# Editing a minibinder against Mycobacterium kansasii integrase

The target is integrase from Mycobacterium kansasii, possibly a single domain of it.

Target sequence: MNTVNRVRITRARAKRLGLTFTQRGTVYTLRDADDITLAVGPLATVDAYLIGRMQPKRPGPRPTTHAPEAWRRDVDDYLICLAAGGQRKSTIRLRRANLCVAARGLGCPPGEVTAEQLVNWLGKQQHLSQEARKSYRTTLRGFFVWLYEMGRVPLYIGDALPVVRVPKAPPRPASDEA

Starting binder sequence: SVEERIEALRREDRRVHRRYLRTFRRLMRVVNAPDRGSPAGVARAERLRRRLRRYRARARALFAELQAAYQEFADSQ

Structure prediction before any mutation:
């Protein structure tokens, strides 16, 4: 979807919620009826805010209790955003489970995770089926992209996952067993 | 202006992100190479890791500057 279409959709969402959406250059601002700034930044920041404000037809996801403390708020906010965007309950449960497992395995706050740590952790999941590994890759990429778009982390390291996940070189004898 | 500063910061942020990913991909080639365990291979990987740490530090600084600039912009409206 191109930027013109994304802006049109975002503006329509803001209008539907009774909010003021303005653009000045490349900076987008969202304000409520009392002129309180709700979001300011690139389009993705305002878009993510609006998706999270959309009223779901059913109760939001339950709080995440099986992740390290440093991850819980970010995971919960992300899952609420997915629910507001229309994701199924089963998908949200799967994303939560994947994030909880990855968070425990990575062992540091989301903002401290490096591309090397992320790729190495995923590569160590050799006991998982290809479907499960793909599910973790999809979850982690989406989460870290969202964290960056929401201004919660300084790097969008999720883009490292698809490029380095599957080596192209032919198999070689394991040197550490020689 | 605040807007011009935001634009300049965003350009630098995109540049830092591209360099971070490129350097990371180079690191992955080095740590998967046949000579990865040699003194030269280890040293090469460590140089790349140091560069990645510097790019990350730069990204953090830009992140803080952008947040401040966005707040200044919002306050001026």
């Amino acid at each position: 979807m191109n930027t013109v279409n994304r802006v049109r959709i975002t503006r329509a969402r803001a209008k539907r919620l009774g909010l003021t959406f303005t653009q000045r250059g490349t900076v987008y601002t969202l304000r409520d009826a009392d002129d309180i700034t709700l979001a300011v930044g690139p389009l993705a920041t305002v878009d993510a805010y609006l998706i999270g404000r959309m009223q779901p037809k059913r109760p939001g996801p339950r709080p995440t209790t099986h992740a390290p403390e440093a991850w819980r708020r970010d995971v919960d906010d992300y899952l609420i955003c997915l629910a507001a965007g229309g994701q199924r309950k089963s998908t949200i449960r799967l994303r939560r489970a994947n994030l909880c497992v990855a968070a425990r395995g990575l062992g540091c706050p989301p903002g401290e995770v490096t591309a090397e740590q992320l790729v190495n952790w995923l590569g160590k999941q050799q006991h998982l089926s290809q479907e499960a590994r793909k599910s973790y890759r999809t979850t982690l990429r989406g989460f870290f992209v969202w964290l960056y778009e929401m201004g919660r982390v300084p790097l969008y390291i999720g883009d490292a996952l698809p490029v380095v996940r599957v080596p192209k070189a032919p198999p070689r004898p394991a040197s550490d067993e020689a | 202006s605040v807007e011009e500063r935001i634009e300049a910061l965003r350009r630098e942020d995109r540049r830092v992100h591209r360099r971070y990913l490129r350097t990371f991909r180079r690191l992955m080639r080095v740590v998967n190479a046949p000579d990865r365990g040699s003194p030269a291979g280890v040293a090469r990987a460590e140089r790349l890791r140091r560069r990645l740490r510097r790019y990350r530090a730069r990204a953090r600084a830009l992140f803080a500057e952008l947040q401040a600039a966005y707040q200044e912009f919002a306050d001026s409206q």

All structures and outcomes described here are computed predictions, and none has been tested experimentally.

## 1. Positions 24 and 49

The starting binder, the first working design, receives F to Y at position 24 and R to N at position 49. F24 lies against target A115, E116, V119 and A160, and R49 forms a salt bridge with target E116. What the pair does to predicted binding is weaken it greatly, and neither edit is kept. The variant cannot be placed reliably on the target. A buried hydroxyl or the lost charge pair could be responsible.

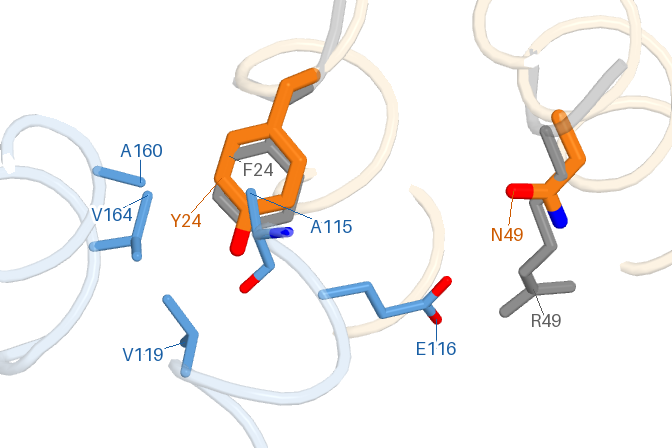
F to Y at position 24 and R to N at position 49, overlaid on the earlier pose, with old side chains gray, new ones orange and target A115, E116, V119 and A160 blue. These views use one predicted model apiece and draw its polar contacts as dashes; the text counts only contacts that most of the models share.

## 2. Position 3

The edit is E to W at position 3, where the glutamate forms a salt bridge with target R24. For this variant, the predicted strength of binding persists, and the working design stands. W3 touches target R24, G25 and V27, so broader contact may offset the lost salt bridge.

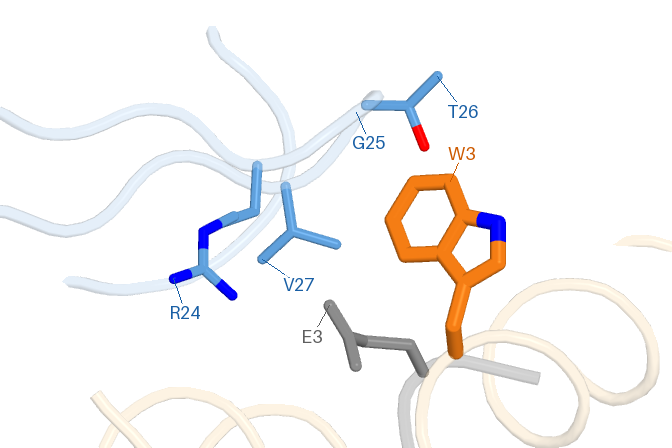
E to W at position 3, with target R24, G25, T26 and V27.

## 3. Position 73

F to P at position 73 replaces a second-helix ring that rests on target R24 and V27. Once the edit is made, the binder is predicted to bind more loosely, so F73 stays. Proline only grazes target R24, and binder I6 and Y70 lose contacts with the target's strands. Losing the ring and distorting the helix may both contribute.

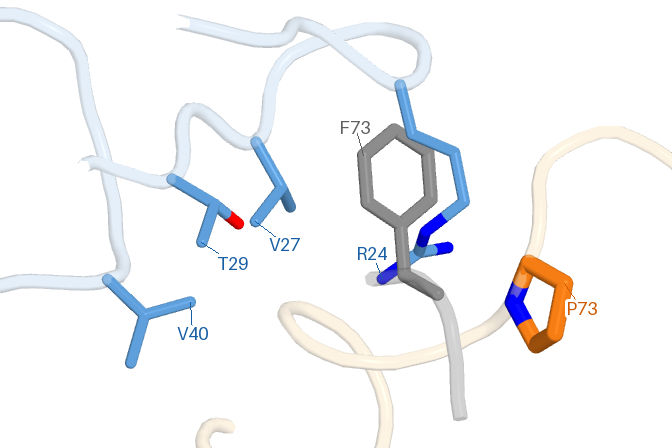
F to P at position 73, with target R24, V27, T29 and V40.

## 4. Positions 17 and 24

This trial combines H to W at position 17 with F to I at position 24. H17 touches target Y148, L155 and Y156 and hydrogen-bonds to the backbone of P154 and Y156, while F24 covers the patch around target V119. All told, the variant is expected to bind far more weakly, and it is discarded. No dependable pose emerges. Tryptophan may crowd the target loop, or branched isoleucine may fit poorly.

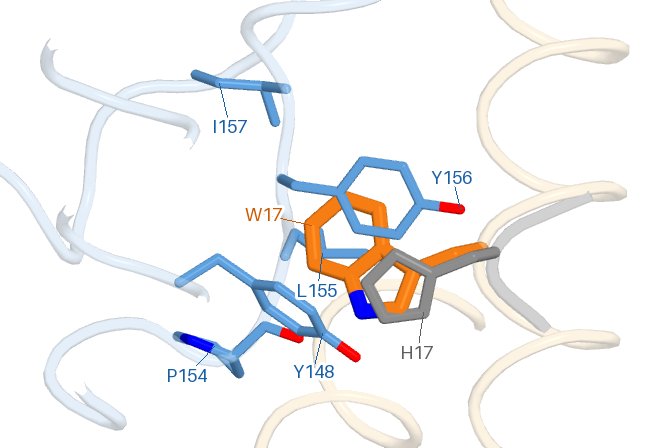
H to W at position 17, overlaid on the earlier pose, with target Y148, P154, L155 and Y156.

## 5. Position 21

L to P at position 21 alters a first-helix residue that touches target A160. The edit's predicted effect is to weaken binding, and it is dropped. P21 merely brushes target D159. Proline lacks a backbone amide hydrogen, so it probably disturbs the helix as well as removing a nonpolar contact.

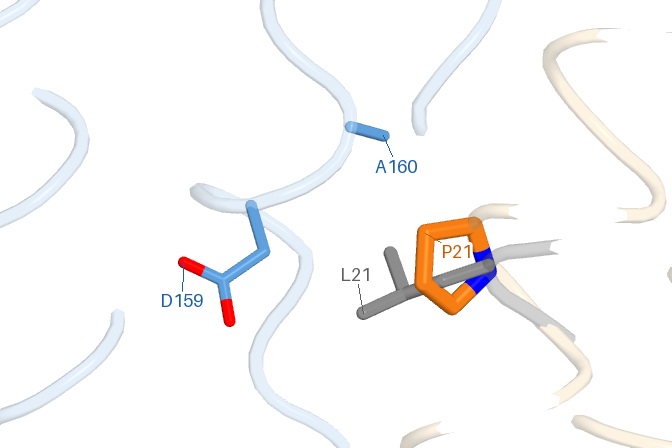
L to P at position 21, with target D159 and A160.

## 6. Position 60

The edit is R to K at position 60. The arginine lies against target P154 and hydrogen-bonds to the backbone of G111. For the lysine variant, computed binding strength holds about level, and R60 stays. K60 keeps only the P154 contact, suggesting that the hydrogen bond contributes little.

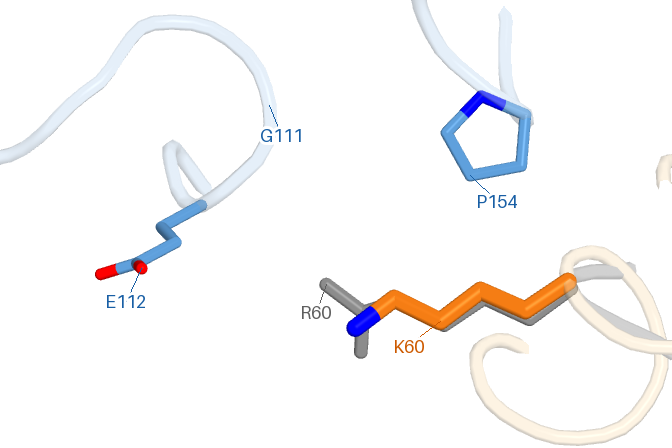
R to K at position 60, with target G111, E112 and P154.

## 7. Position 20

Y to T at position 20 replaces a tyrosine that touches target A115 and L155 and hydrogen-bonds to the A115 backbone. With threonine in place, the binder is predicted to bind much more loosely, and the edit is rejected. T20 makes no lasting contact, and the binder shifts on the target. Threonine is probably too short to replace either the ring or its hydroxyl.

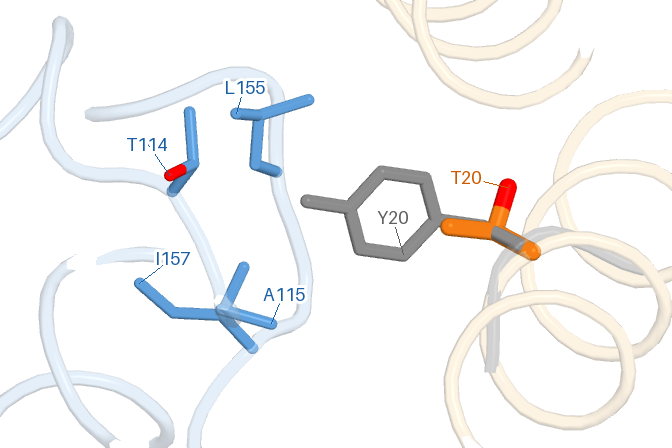
Y to T at position 20, with target T114, A115, L155 and I157.

## 8. Position 24

F to L at position 24 removes the ring facing target A115, E116, V119 and A160. Overall, the modelled variant binds about as strongly, and F24 remains. Leucine keeps these contacts except V119, which binder M28 now reaches, while binder L27 meets target E116. The neighbors appear to compensate for the smaller side chain.

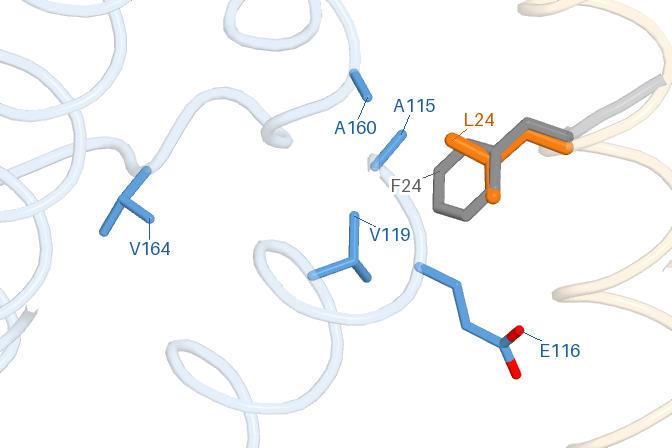
F to L at position 24, with target A115, E116, V119 and A160.

## 9. Position 73

F to Y at position 73 adds a hydroxyl to the ring on target R24 and V27. What this does to predicted binding is leave it essentially as is, so the working design stands. Y73 keeps both contacts and reaches target V40. The shared ring likely supplies the useful packing.

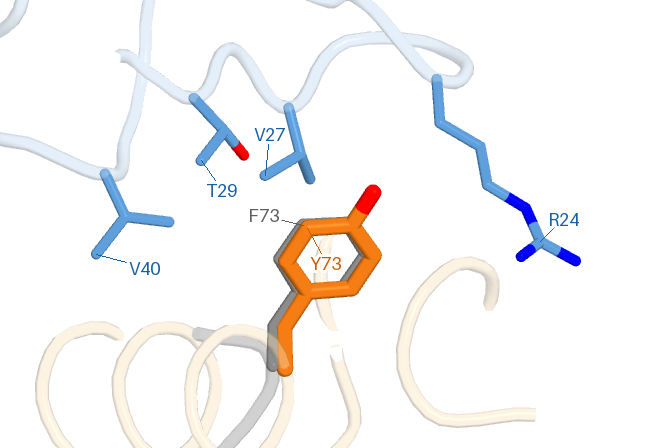
F to Y at position 73, with target R24, V27, T29 and V40.

## 10. Positions 7 and 13

The edits are E to A at position 7 and D to M at position 13, whose original residues hydrogen-bond to target T26 and Y148, respectively. For this variant, predicted affinity is about unchanged, and neither edit is kept. A7 has no stable partner, while M13 touches target P154. Neither hydrogen bond seems essential, although the new contact could mask a loss.

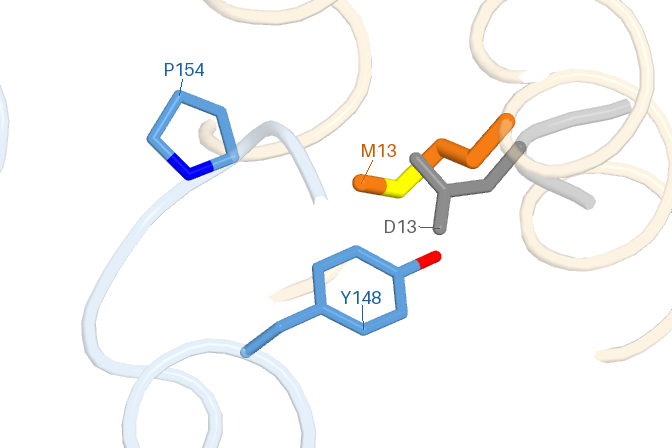
D to M at position 13, with target Y148 and P154.

## 11. Position 7

E to S at position 7 changes only the residue bonded to target T26. Once serine is introduced, the binder is expected to bind much as before, and E7 stays. S7 makes no persistent contact, again suggesting that this interaction is dispensable.

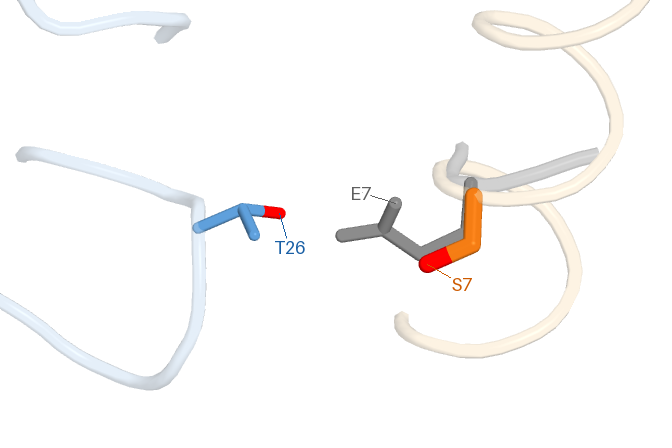
E to S at position 7, with target T26.

## 12. Positions 21 and 56

This trial pairs L to M at position 21 with R to M at position 56. L21 touches target A160, while R56 contacts target E112 and L155 and hydrogen-bonds to the backbone of G111 and E112. All told, the variant is predicted to bind more strongly, and it becomes the working design. M21 spans target I157, D159 and A160, while M56 retains only target L155. Flexible methionine may follow the loop better, or arginine may have been costly to bury, but the trial does not separate the edits.

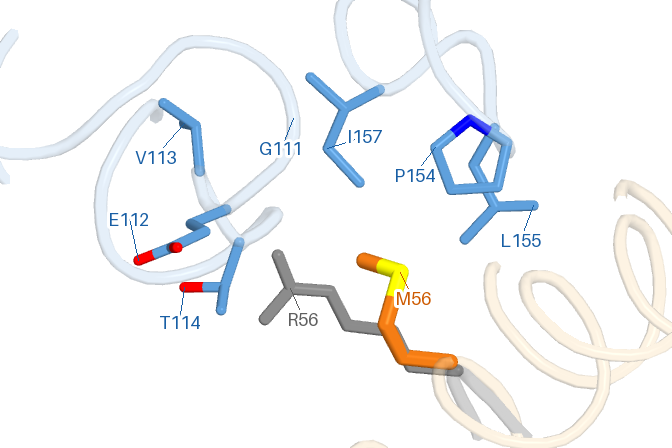
R to M at position 56, with target G111, E112, T114 and L155.

## 13. Positions 24 and 27

The edits are F to L at position 24 and L to F at position 27. F24 covers target A115, E116, V119 and A160, and L27 also touches E116. The swap's computed effect is to weaken binding sharply, and it is discarded. No reliable bound arrangement is found. Because L24 is tolerated in trial 8, crowding by F27 is plausible, though the combination or the changed working design could also matter.

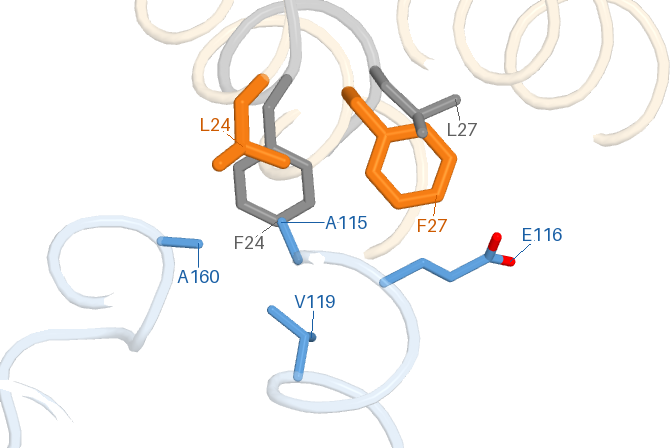
F to L at position 24 and L to F at position 27, overlaid on the earlier pose, with target A115, E116, V119 and A160.

## 14. Positions 3 and 21

E to D at position 3 accompanies M to D at position 21. E3 pairs with target R24, and M21 lies along target I157, D159 and A160. For this variant, predicted binding strength shrinks greatly, and neither edit is kept. D3 preserves the salt bridge, whereas D21 loses consistent contact. A short acid beside target D159 is the likelier cause, although it is not tested alone.

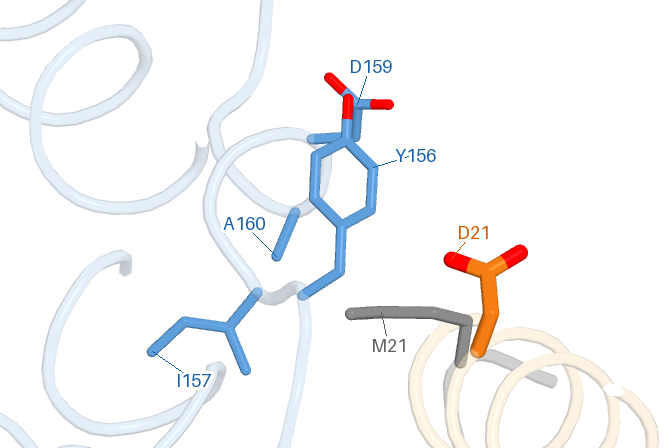
M to D at position 21, with target Y156, I157, D159 and A160.

## 15. Position 56

M to E at position 56 changes a residue resting on target L155. Once glutamate is in place, the binder is predicted to bind more tightly, and the edit joins the working design. E56 keeps that contact and adds target T114, although binder E3, Y20 and M21 lose some packing. Glutamate may suit this partly polar site by offering both a carbon stem and a water-friendly tip.

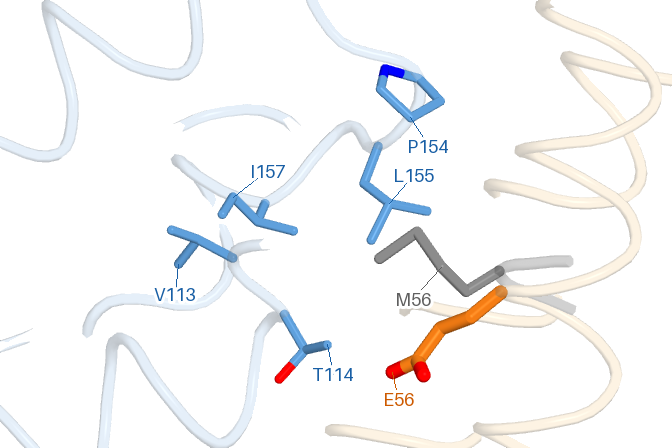
M to E at position 56, with target V113, T114, P154 and L155.

## 16. Position 17

H to A at position 17 shortens the residue that touches target Y148, L155 and Y156 and hydrogen-bonds to the loop backbone. All told, the variant is expected to bind more strongly, and the edit is kept. A17 touches only target Y156, which binder M21 now also reaches. The contacts alone do not explain the gain; a small, helix-favoring residue may let the surfaces settle together.

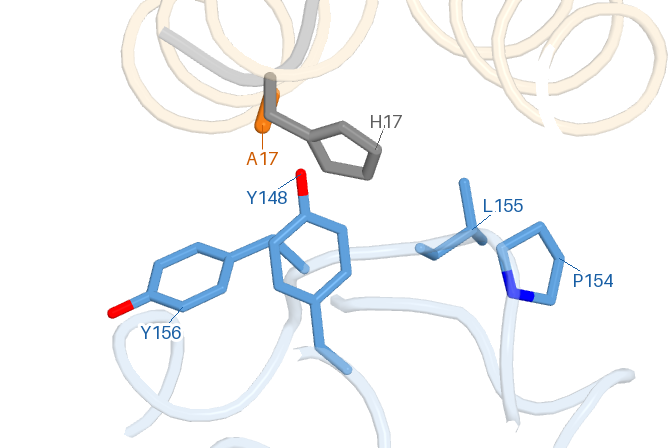
H to A at position 17, with target Y148, P154, L155 and Y156.

## Final design and target preferences

The best design carries H to A at position 17, L to M at position 21 and R to E at position 56. It is predicted to bind far better than the starting binder, with a confidently modelled interface.

Final binder sequence: SVEERIEALRREDRRVARRYMRTFRRLMRVVNAPDRGSPAGVARAERLRRRLRRYEARARALFAELQAAYQEFADSQ

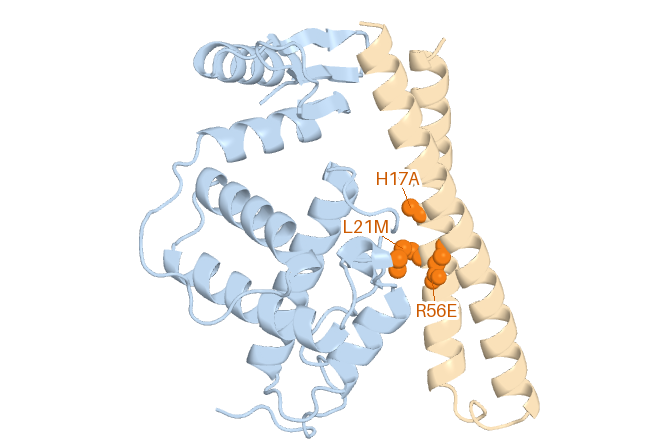
The final complex, with the target pale blue, the binder pale orange and the side chains that differ from the start as orange spheres.

The predictions favor a first helix that presents Y20 and a nonpolar residue at position 24, F or L, to the target helix around A115. Facing the target's Y156 to A160 stretch, they favor small alanine at position 17 and a nonpolar residue at position 21, where methionine's benefit appears only in a paired edit. On the second helix, they favor glutamate at position 56, beside target T114 and L155, and a ring, F or Y, at position 73. Binder F63 and Y70 also pack broadly but are untested, while the polar contacts at positions 3, 7, 13 and 60 appear replaceable.

The predictions disfavor proline at binder positions 21 and 73 and shortening Y20 to threonine. Less certainly, since the evidence comes from paired edits, they argue against bulky rings at positions 17 and 27, aspartate at 21, tyrosine or isoleucine at 24, and loss of the R49 salt bridge.